Student: The target is the protein-export protein SecB from Parvibaculaceae.

Its sequence is: MSDTSAADTNGAANGAGDGAQPQAPQIRVLGQYIKDLSFENPNAPGGFSNQSPQINVAVDVRVPGQKDSDYEVELRLTADAKVDGNQVFLVELVYGAVFRLENIPEQGLQPVLLIECPRILFPFARRVIADMTRDGGFPPLMIDPIDFAALYRQRLEQAQAEKQAAEESGAPAADA

The starting minibinder is: GPDDESELDPDSPEALEREMEEIKKELRARGLSDEEIQEIEDEFEEFREGNPFFSPATYAGVFFEMAEQYLAERAAR

Here is the predicted structure of the unmutated complex.
């Protein structure tokens, strides 16, 4: 008696045959979160001023972990505010997320991780910093947009310069 | 007319074109021929055609990485 083996033919054929079609690249955010947030107001209660502070922003992007096609990306921001050389606040944020990357060609992997992913996170990180500075008693700090492509270029150029210097230093340092 | 250089949105197609021209200037300064630069551009355009959803900033990063990889492979041989 032939039974319902028809499920084997349709399901198996559909699942087994997809090697020839190009598949669209996808970036999915599986979760995002504050990993670390600190705020310092060292001169409270007396340190508040109507003068506009000088704001220095430092940015770093890291990929601390990977499992299969899932990558953790950290957007690290530091904002240091000074009036007349005196620090009025310091905020440090590590904003993380797990991204699932599917069908990303090898040449695009690092740019996606170090440019596209932090660009996705930045509006959220920007709001966290604005909220924290407001809760700290200051006007909300809205960090200006960051050029992550330029940051990536600097990272690659520095890595190449370090590799070149190591090769040159190693060669002349060899004993006679 | 309008001056795009000082107010350029980094997500605009014009920003990508400007960034690519800066990279090509550096490649020429490092001694790459027009034909070698064209090889890098051809690979990049194949990437764009196959991957149409990235931002201009991400495309600029891909082009830069392709250029750096080309230089590294050339130096290793």
């Amino acid at each position: 008696m032939s039974d319902t083996s028809a499920a084997d033919t349709n399901g198996a054929a559909n699942g087994a045959g997809d090697g020839a079609q190009p598949q669209a690249p996808q970036i999915r955010v599986l979760g995002q979160y504050i990993k670390d947030l600190s705020f310092e107001n060292p001169n409270a209660p007396g340190g508040f001023s109507n003068q506009s502070p000088q704001i220095n922003v430092a940015v770093d992007v890291r990929v601390p972990g990977q499992k299969d096609s899932d990558y953790e990306v950290e957007l690290r921001l530091t904002a240091d505010a000074k009036v007349d050389g005196n620090q009025v606040f310091l905020v440090e944020l590590v904003y993380g997320a797990v991204f699932r990357l599917e069908n990303i060609p090898e040449q695009g992997l690092q740019p996606v991780l170090l440019i596209e992913c932090p660009r996705i996170l930045f509006p959220f990180a920007r709001r966290v910093i604005a909220d924290m500075t407001r809760d700290g008693g200051f006007p909300p700090l809205m960090i200006d947009p960051i050029d992550f492509a330029a940051l990536y270029r600097q990272r690659l150029e520095q890595a190449q310069a370090e590799k070149q210097a190591a090769e040159e230093s190693g060669a002349p340092a060899a004993d006679a | 007319g309008p001056d795009d250089e000082s107010e350029l949105d980094p997500d605009s197609p014009e920003a990508l074109e400007r960034e690519m021209e800066e990279i090509k200037k550096e490649l020429r300064a490092r001694g790459l021929s027009d034909e070698e630069i064209q090889e890098i551009e051809d690979e990049f355009e194949e990437f764009r055609e196959g991957n149409p959803f990235f931002s201009p900033a991400t495309y600029a990063g891909v082009f830069f990485e392709m250029a750096e990889q080309y230089l590294a492979e050339r130096a290793a041989r």

Tutor: Every structure and outcome here is a computed prediction, with nothing measured in a lab.

Student: What is the net effect of mutating binder Ala57 to Arg and Thr58 to Lys?

Tutor: A predicted loss in binding, so the starting design remains our reference. Both mutations put long, positive side chains in helix 3, but neither design has a reliable placement on the target, so contacts cannot explain the loss.

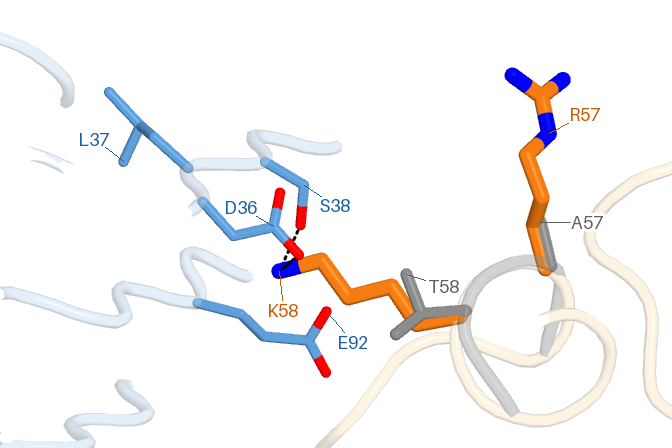
Ala57 to Arg and Thr58 to Lys, with the old binder overlaid on the new pose, old side chains gray, new ones orange, and target Asp36, Leu37, Ser38 and Glu92 blue. These views use one predicted model apiece and draw its polar contacts as dashes; some don't hold up in repeat predictions, and the text doesn't count them.

Student: How does the Asn51 to Leu variant bind compared with the reference?

Tutor: More weakly, the prediction says, so Asn51 stays. This binder loop position turns from polar to hydrophobic, but the docking remains too uncertain to suggest a reason.

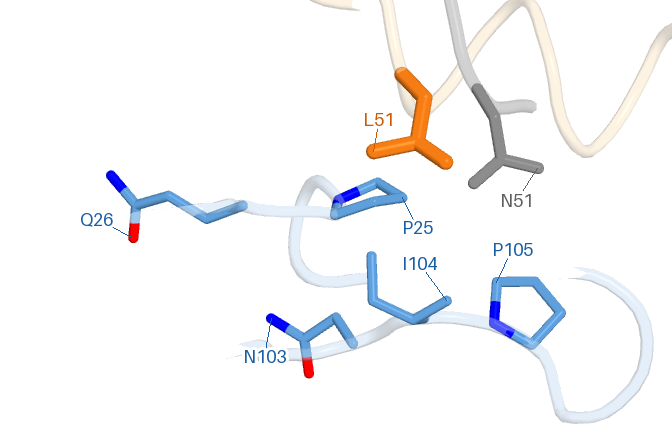
Asn51 to Leu, with target Pro25, Ile104 and Pro105.

Student: Is Phe54 to Leu an improvement?

Tutor: Yes, a large predicted improvement, and it becomes the reference. The binder now settles into a defined position, with its loop residue Leu54 against target Val112 and Glu116. A smaller, branched hydrophobic side chain may fit this helical surface better than an aromatic ring.

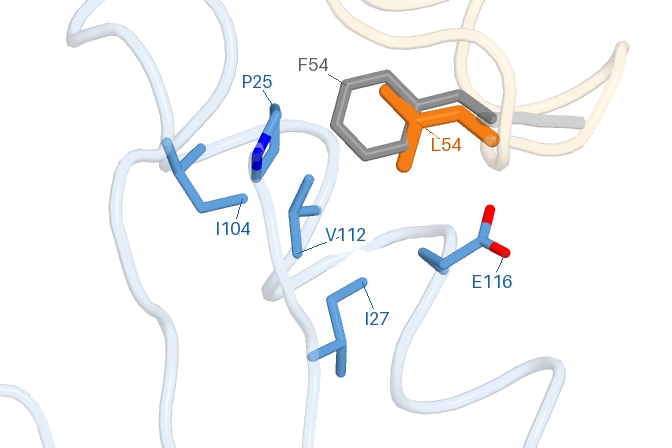
Phe54 to Leu, with target Val112 and Glu116.

Student: What does Phe64 to Trp do to binding overall?

Tutor: It gives a predicted net loss and is dropped. Either ring, on binder helix 3, lies against target Arg153 and Leu156, but binder Asn51 loses its contact with target Pro105. Perhaps the larger indole nudges the binder out of position.

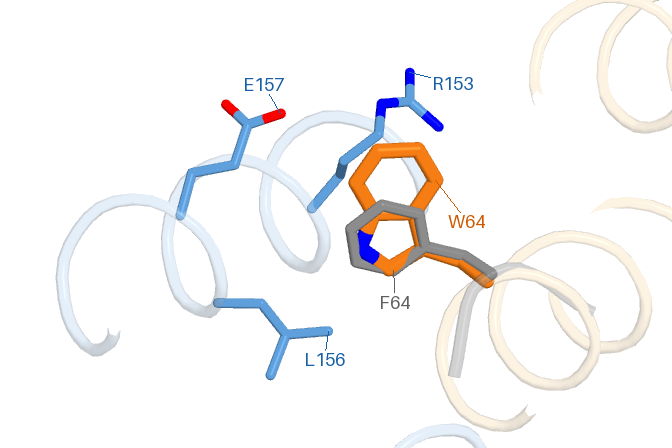
Phe64 to Trp, with target Arg153 and Leu156.

Student: How does a variant with Ala57 to Trp and Gln69 to Tyr compare?

Tutor: It is expected to bind far more weakly, so neither helix 3 mutation is kept. Ala57 only grazes target Ile115 and Ala149, whereas Trp57 presses on Arg119 and Ala149. Tyr69 gives up the hydrogen bond from Gln69 to target Gln107, and binder Phe47, Leu54 and Ser55 all lose packing. Bulk at 57 may wedge the surfaces apart, though either mutation could be responsible.

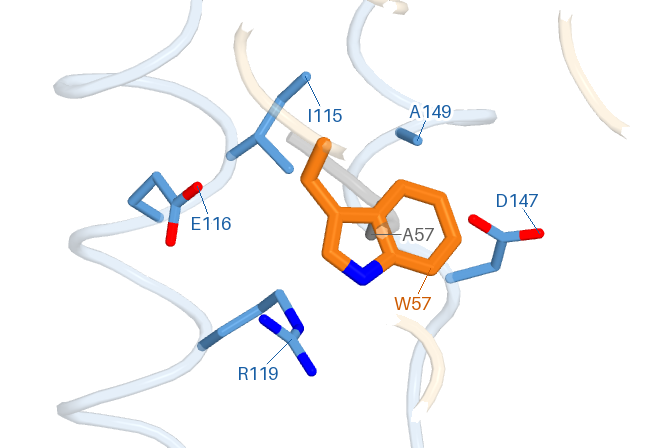
Ala57 to Trp, with target Ile115, Arg119 and Ala149.

Student: Does combining Phe47 to Tyr, Phe53 to Met and Ser55 to His improve things?

Tutor: No, it is a large predicted step backward, and the reference stands. In the reference, Phe47 on helix 2 meets target Pro105 and Gly108. In the following loop, Phe53 covers target Pro25 and Ile27, and Ser55 hydrogen bonds to target Glu116 and Arg119. The variant no longer docks convincingly, and no single mutation can be blamed.

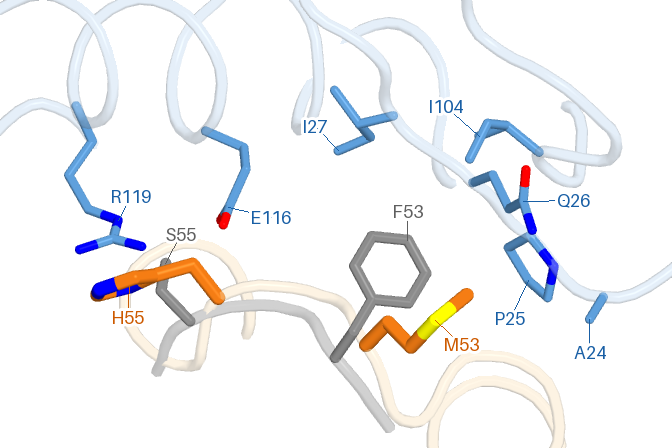
Phe53 to Met and Ser55 to His, overlaid on the earlier design's pose, with target Pro25, Ile27, Glu116 and Arg119.

Student: What is the net effect of Asp11 to Glu?

Tutor: A loss in computed binding, so Asp11 stays. This binder loop residue forms a salt bridge with target Arg119. The longer Glu keeps the bridge and adds packing there, so the contacts don't explain the loss.

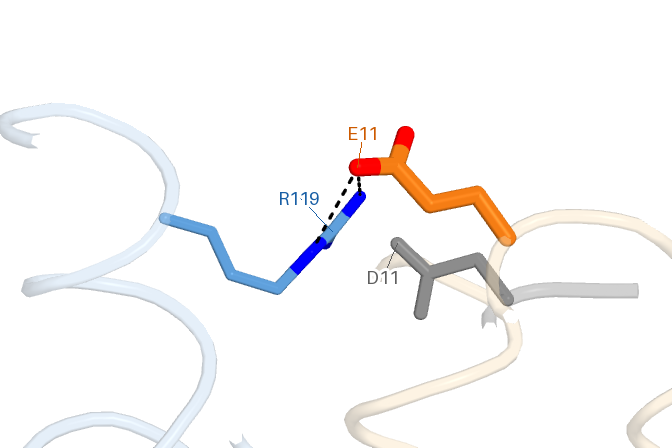
Asp11 to Glu, with target Arg119.

Student: How does the binder fare with Asp11 to Ile and Met66 to His?

Tutor: It is predicted to bind far more weakly, and both are discarded. Ile cannot form the salt bridge to target Arg119, and His replaces a flexible helix 3 side chain that rests on target Gln107. The variant has no dependable placement, and either change might be the cause.

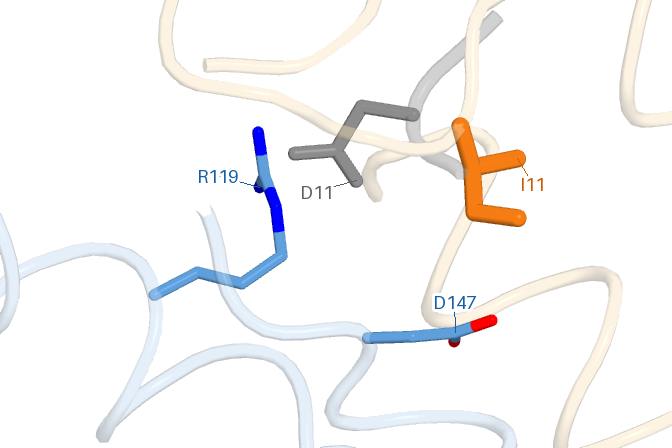
Asp11 to Ile, with target Arg119 and Asp147.

Student: Is Asp11 to Tyr an improvement?

Tutor: No, it is predicted to be on par, so the reference keeps Asp11. Tyr11 trades the salt bridge for packing against target Asp147 and Ala149. Meanwhile binder Asp9 takes over the bridge to target Arg119, and binder Leu8 reaches target Pro123, which may compensate.

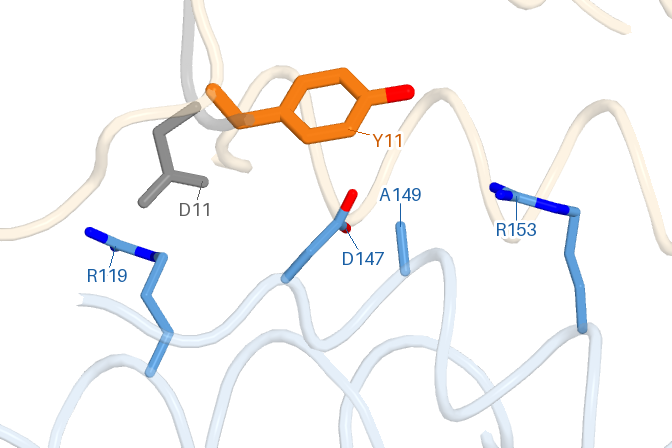
Asp11 to Tyr, with target Arg119, Asp147 and Ala149.

Student: What is the overall result of Glu65 to Tyr?

Tutor: A net gain in predicted binding, making this the reference. On binder helix 3, Glu65 hydrogen bonds to target Tyr152, while Tyr65 instead leans on target Gln107. A broad ring against that side chain may be worth more than a hydrogen bond that competes with water.

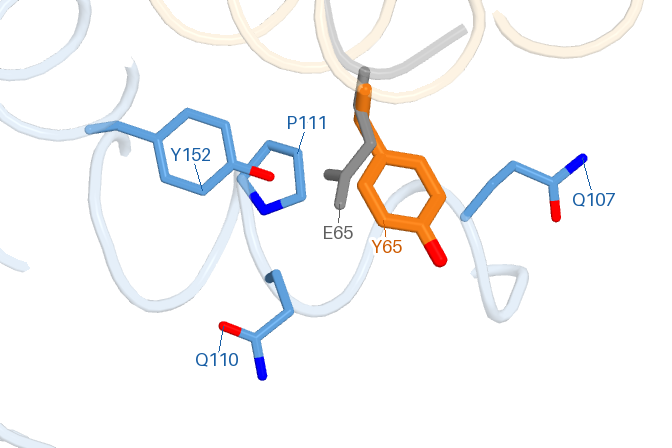
Glu65 to Tyr, with target Gln107 and Tyr152.

Student: How does Ile23 to Thr with Phe64 to Leu compare?

Tutor: It is modelled as binding more tightly, and both are carried forward. On helix 1, Ile23 has no lasting target contact, but the hydroxyl of Thr23 allows a hydrogen bond to target Arg153. Leu64 keeps the contacts with target Arg153 and Leu156 and adds Tyr152. The gain could come from the new polar partner, a snugger hydrophobic fit, or both.

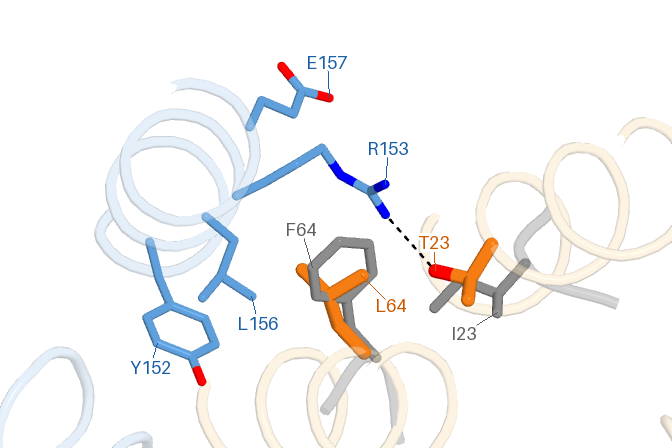
Ile23 to Thr and Phe64 to Leu, with target Tyr152, Arg153 and Leu156.

Student: Does Leu71 to Ala improve on that?

Tutor: No, predicted binding is about level, and Leu71 stays. Neither side chain at this helix 3 position steadily engages the target, which probably explains the indifference.

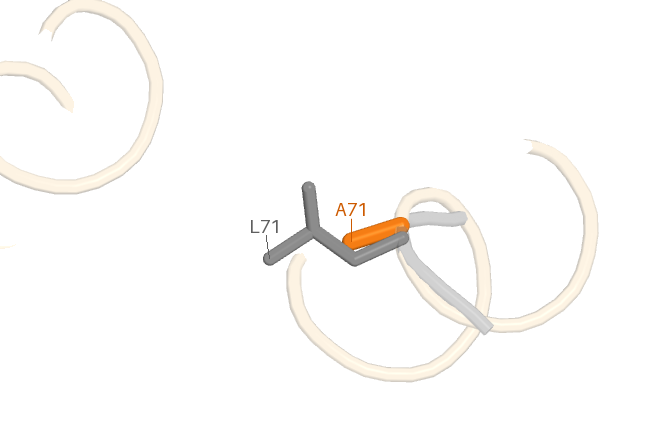
Leu71 to Ala, with no target residue near enough to draw.

Student: What is the net effect of Leu64 to Pro?

Tutor: A large loss in expected binding, so Leu64 is retained. The position's contacts with target Tyr152, Arg153 and Leu156 disappear. Proline lacks both leucine's reach and a backbone amide hydrogen, so it may also distort helix 3.

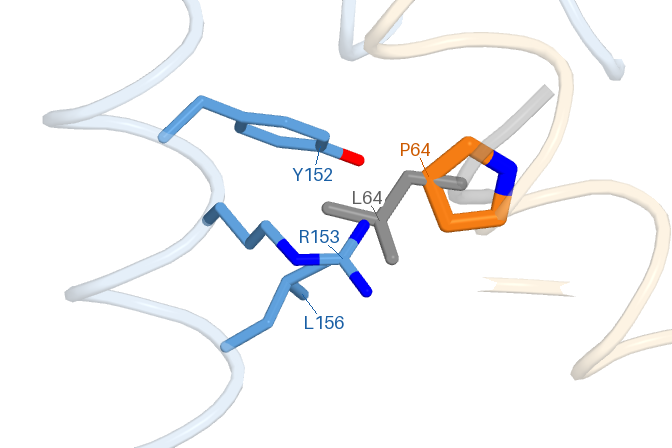
Leu64 to Pro, with target Tyr152, Arg153 and Leu156.

Student: How does the variant with Ser55 to Asp and Tyr65 to Leu bind?

Tutor: Far more weakly, by prediction, and it is set aside. Ser55 hydrogen bonds to target Glu116 and Arg119, whereas Asp55 loses those bonds and brings a negative charge beside Glu116. Leu65 only brushes target Gln107, where the tyrosine sits firmly. Some contacts appear elsewhere, but binder Leu54 leaves target Val112 and Glu116. Charge repulsion is a plausible cause, though this pair doesn't isolate it.

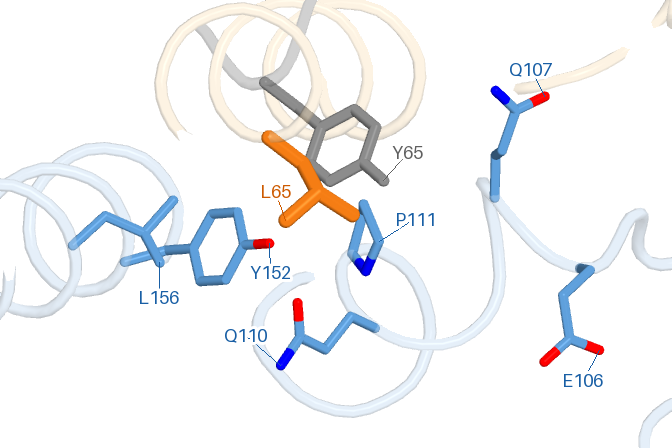
Tyr65 to Leu, with target Gln107, Gln110, Tyr152 and Leu156.

Student: Is the combination of Glu7 to Asn, Asn51 to Leu and Ala57 to Ser an improvement?

Tutor: Yes, a predicted improvement, and it becomes the reference. Binder loop position 7 has no stable target contact either way, and Ser57, like alanine, only skims the surface. Leu51 keeps asparagine's contacts with target Pro25 and Pro105 and adds Ile104, a nonpolar patch that should suit it. Yet Asn51 to Leu alone fares worse in the starting design, so any benefit appears to depend on context, and the credit belongs to the combination.

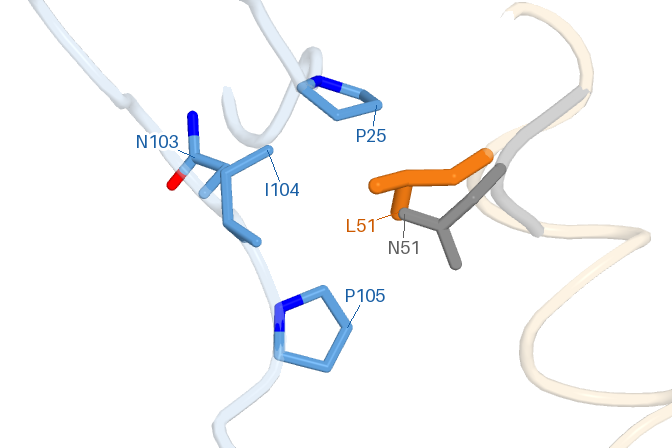
Asn51 to Leu, with target Pro25, Ile104 and Pro105.

Student: What does Phe47 to Tyr do on its own?

Tutor: It brings a predicted net loss, so Phe47 stays. Both rings contact target Pro105 and Gly108, and binder Tyr65 even gains contact with target Pro111. The added hydroxyl may be awkward to bury, but the contacts show no clear cause.

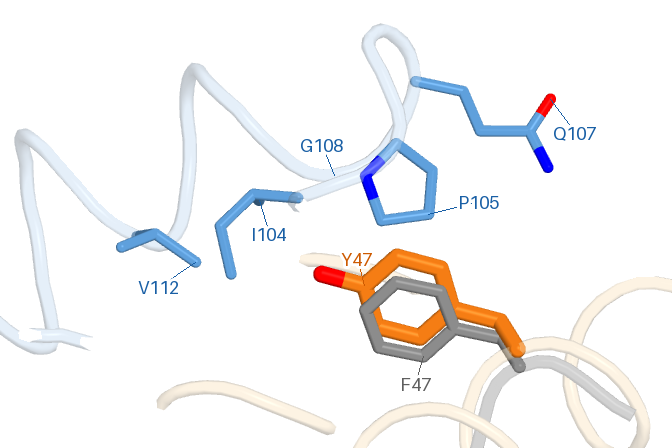
Phe47 to Tyr, with target Pro105 and Gly108.

Student: How does Val62 to Glu compare with the reference?

Tutor: Its computed binding is far weaker, so Val62 is kept. Both helix 3 side chains touch target Pro111, but the variant loses the hydrogen bond from binder Glu43 to target Gln107. Holding a charge against proline's nonpolar ring is probably costly.

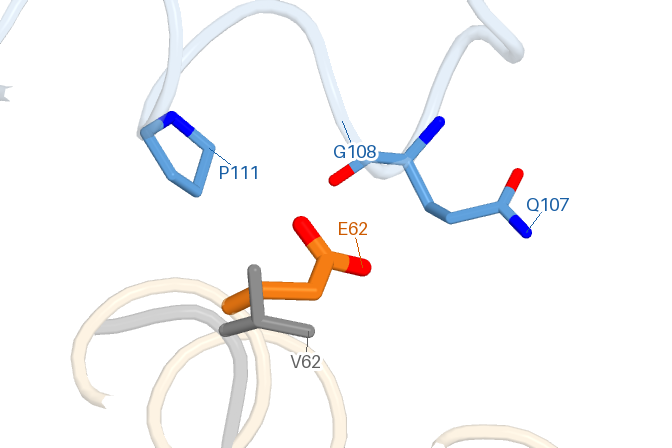
Val62 to Glu, with target Gln107, Gly108 and Pro111.

Student: Which design comes out best overall?

Tutor: The current reference, predicted to bind far better than the start. It carries Glu7 to Asn, Ile23 to Thr, Asn51 to Leu, Phe54 to Leu, Ala57 to Ser, Phe64 to Leu and Glu65 to Tyr.

Its sequence is: GPDDESNLDPDSPEALEREMEETKKELRARGLSDEEIQEIEDEFEEFREGLPFLSPSTYAGVFLYMAEQYLAERAAR

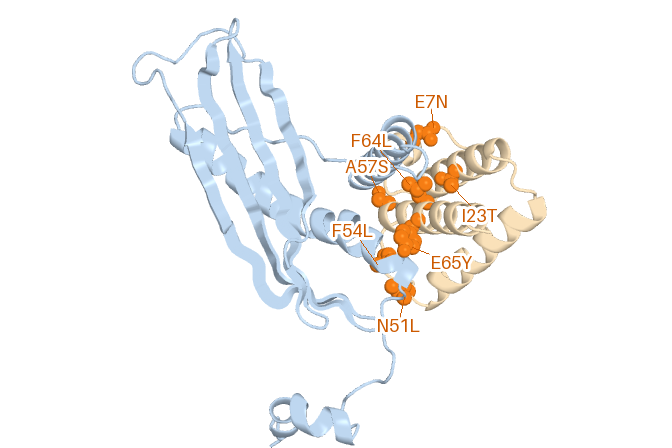
The final complex, with the target pale blue, the binder pale orange, and side chains that differ from the start as orange spheres.

Student: So what does this target want from a binder?

Tutor: The predictions favor a hydrophobic center, most clearly Leu54 against target Val112 and Glu116. Around it, binder Phe47, Leu51 and Phe53 cover the patch formed by target Pro25, Ile27, Ile104 and Pro105. Along helix 3, Val62 meets target Pro111, Leu64 meets target Tyr152, Arg153 and Leu156, and aromatic Tyr65 meets target Gln107 and Gln110.

The favored design also gives the target's charges polar partners. Binder Ser55 and Thr58 hydrogen bond to target Glu116, binder Asp11 pairs with target Arg119, and binder Glu19, Thr23 and Glu26 engage target Arg153.

In the binder, the predictions argue against Glu at 11 or 62, Tyr at 47, and Trp or Pro at 64. Less certainly, since the evidence comes from combined mutations, they favor keeping 57 small and 55 small, polar and uncharged.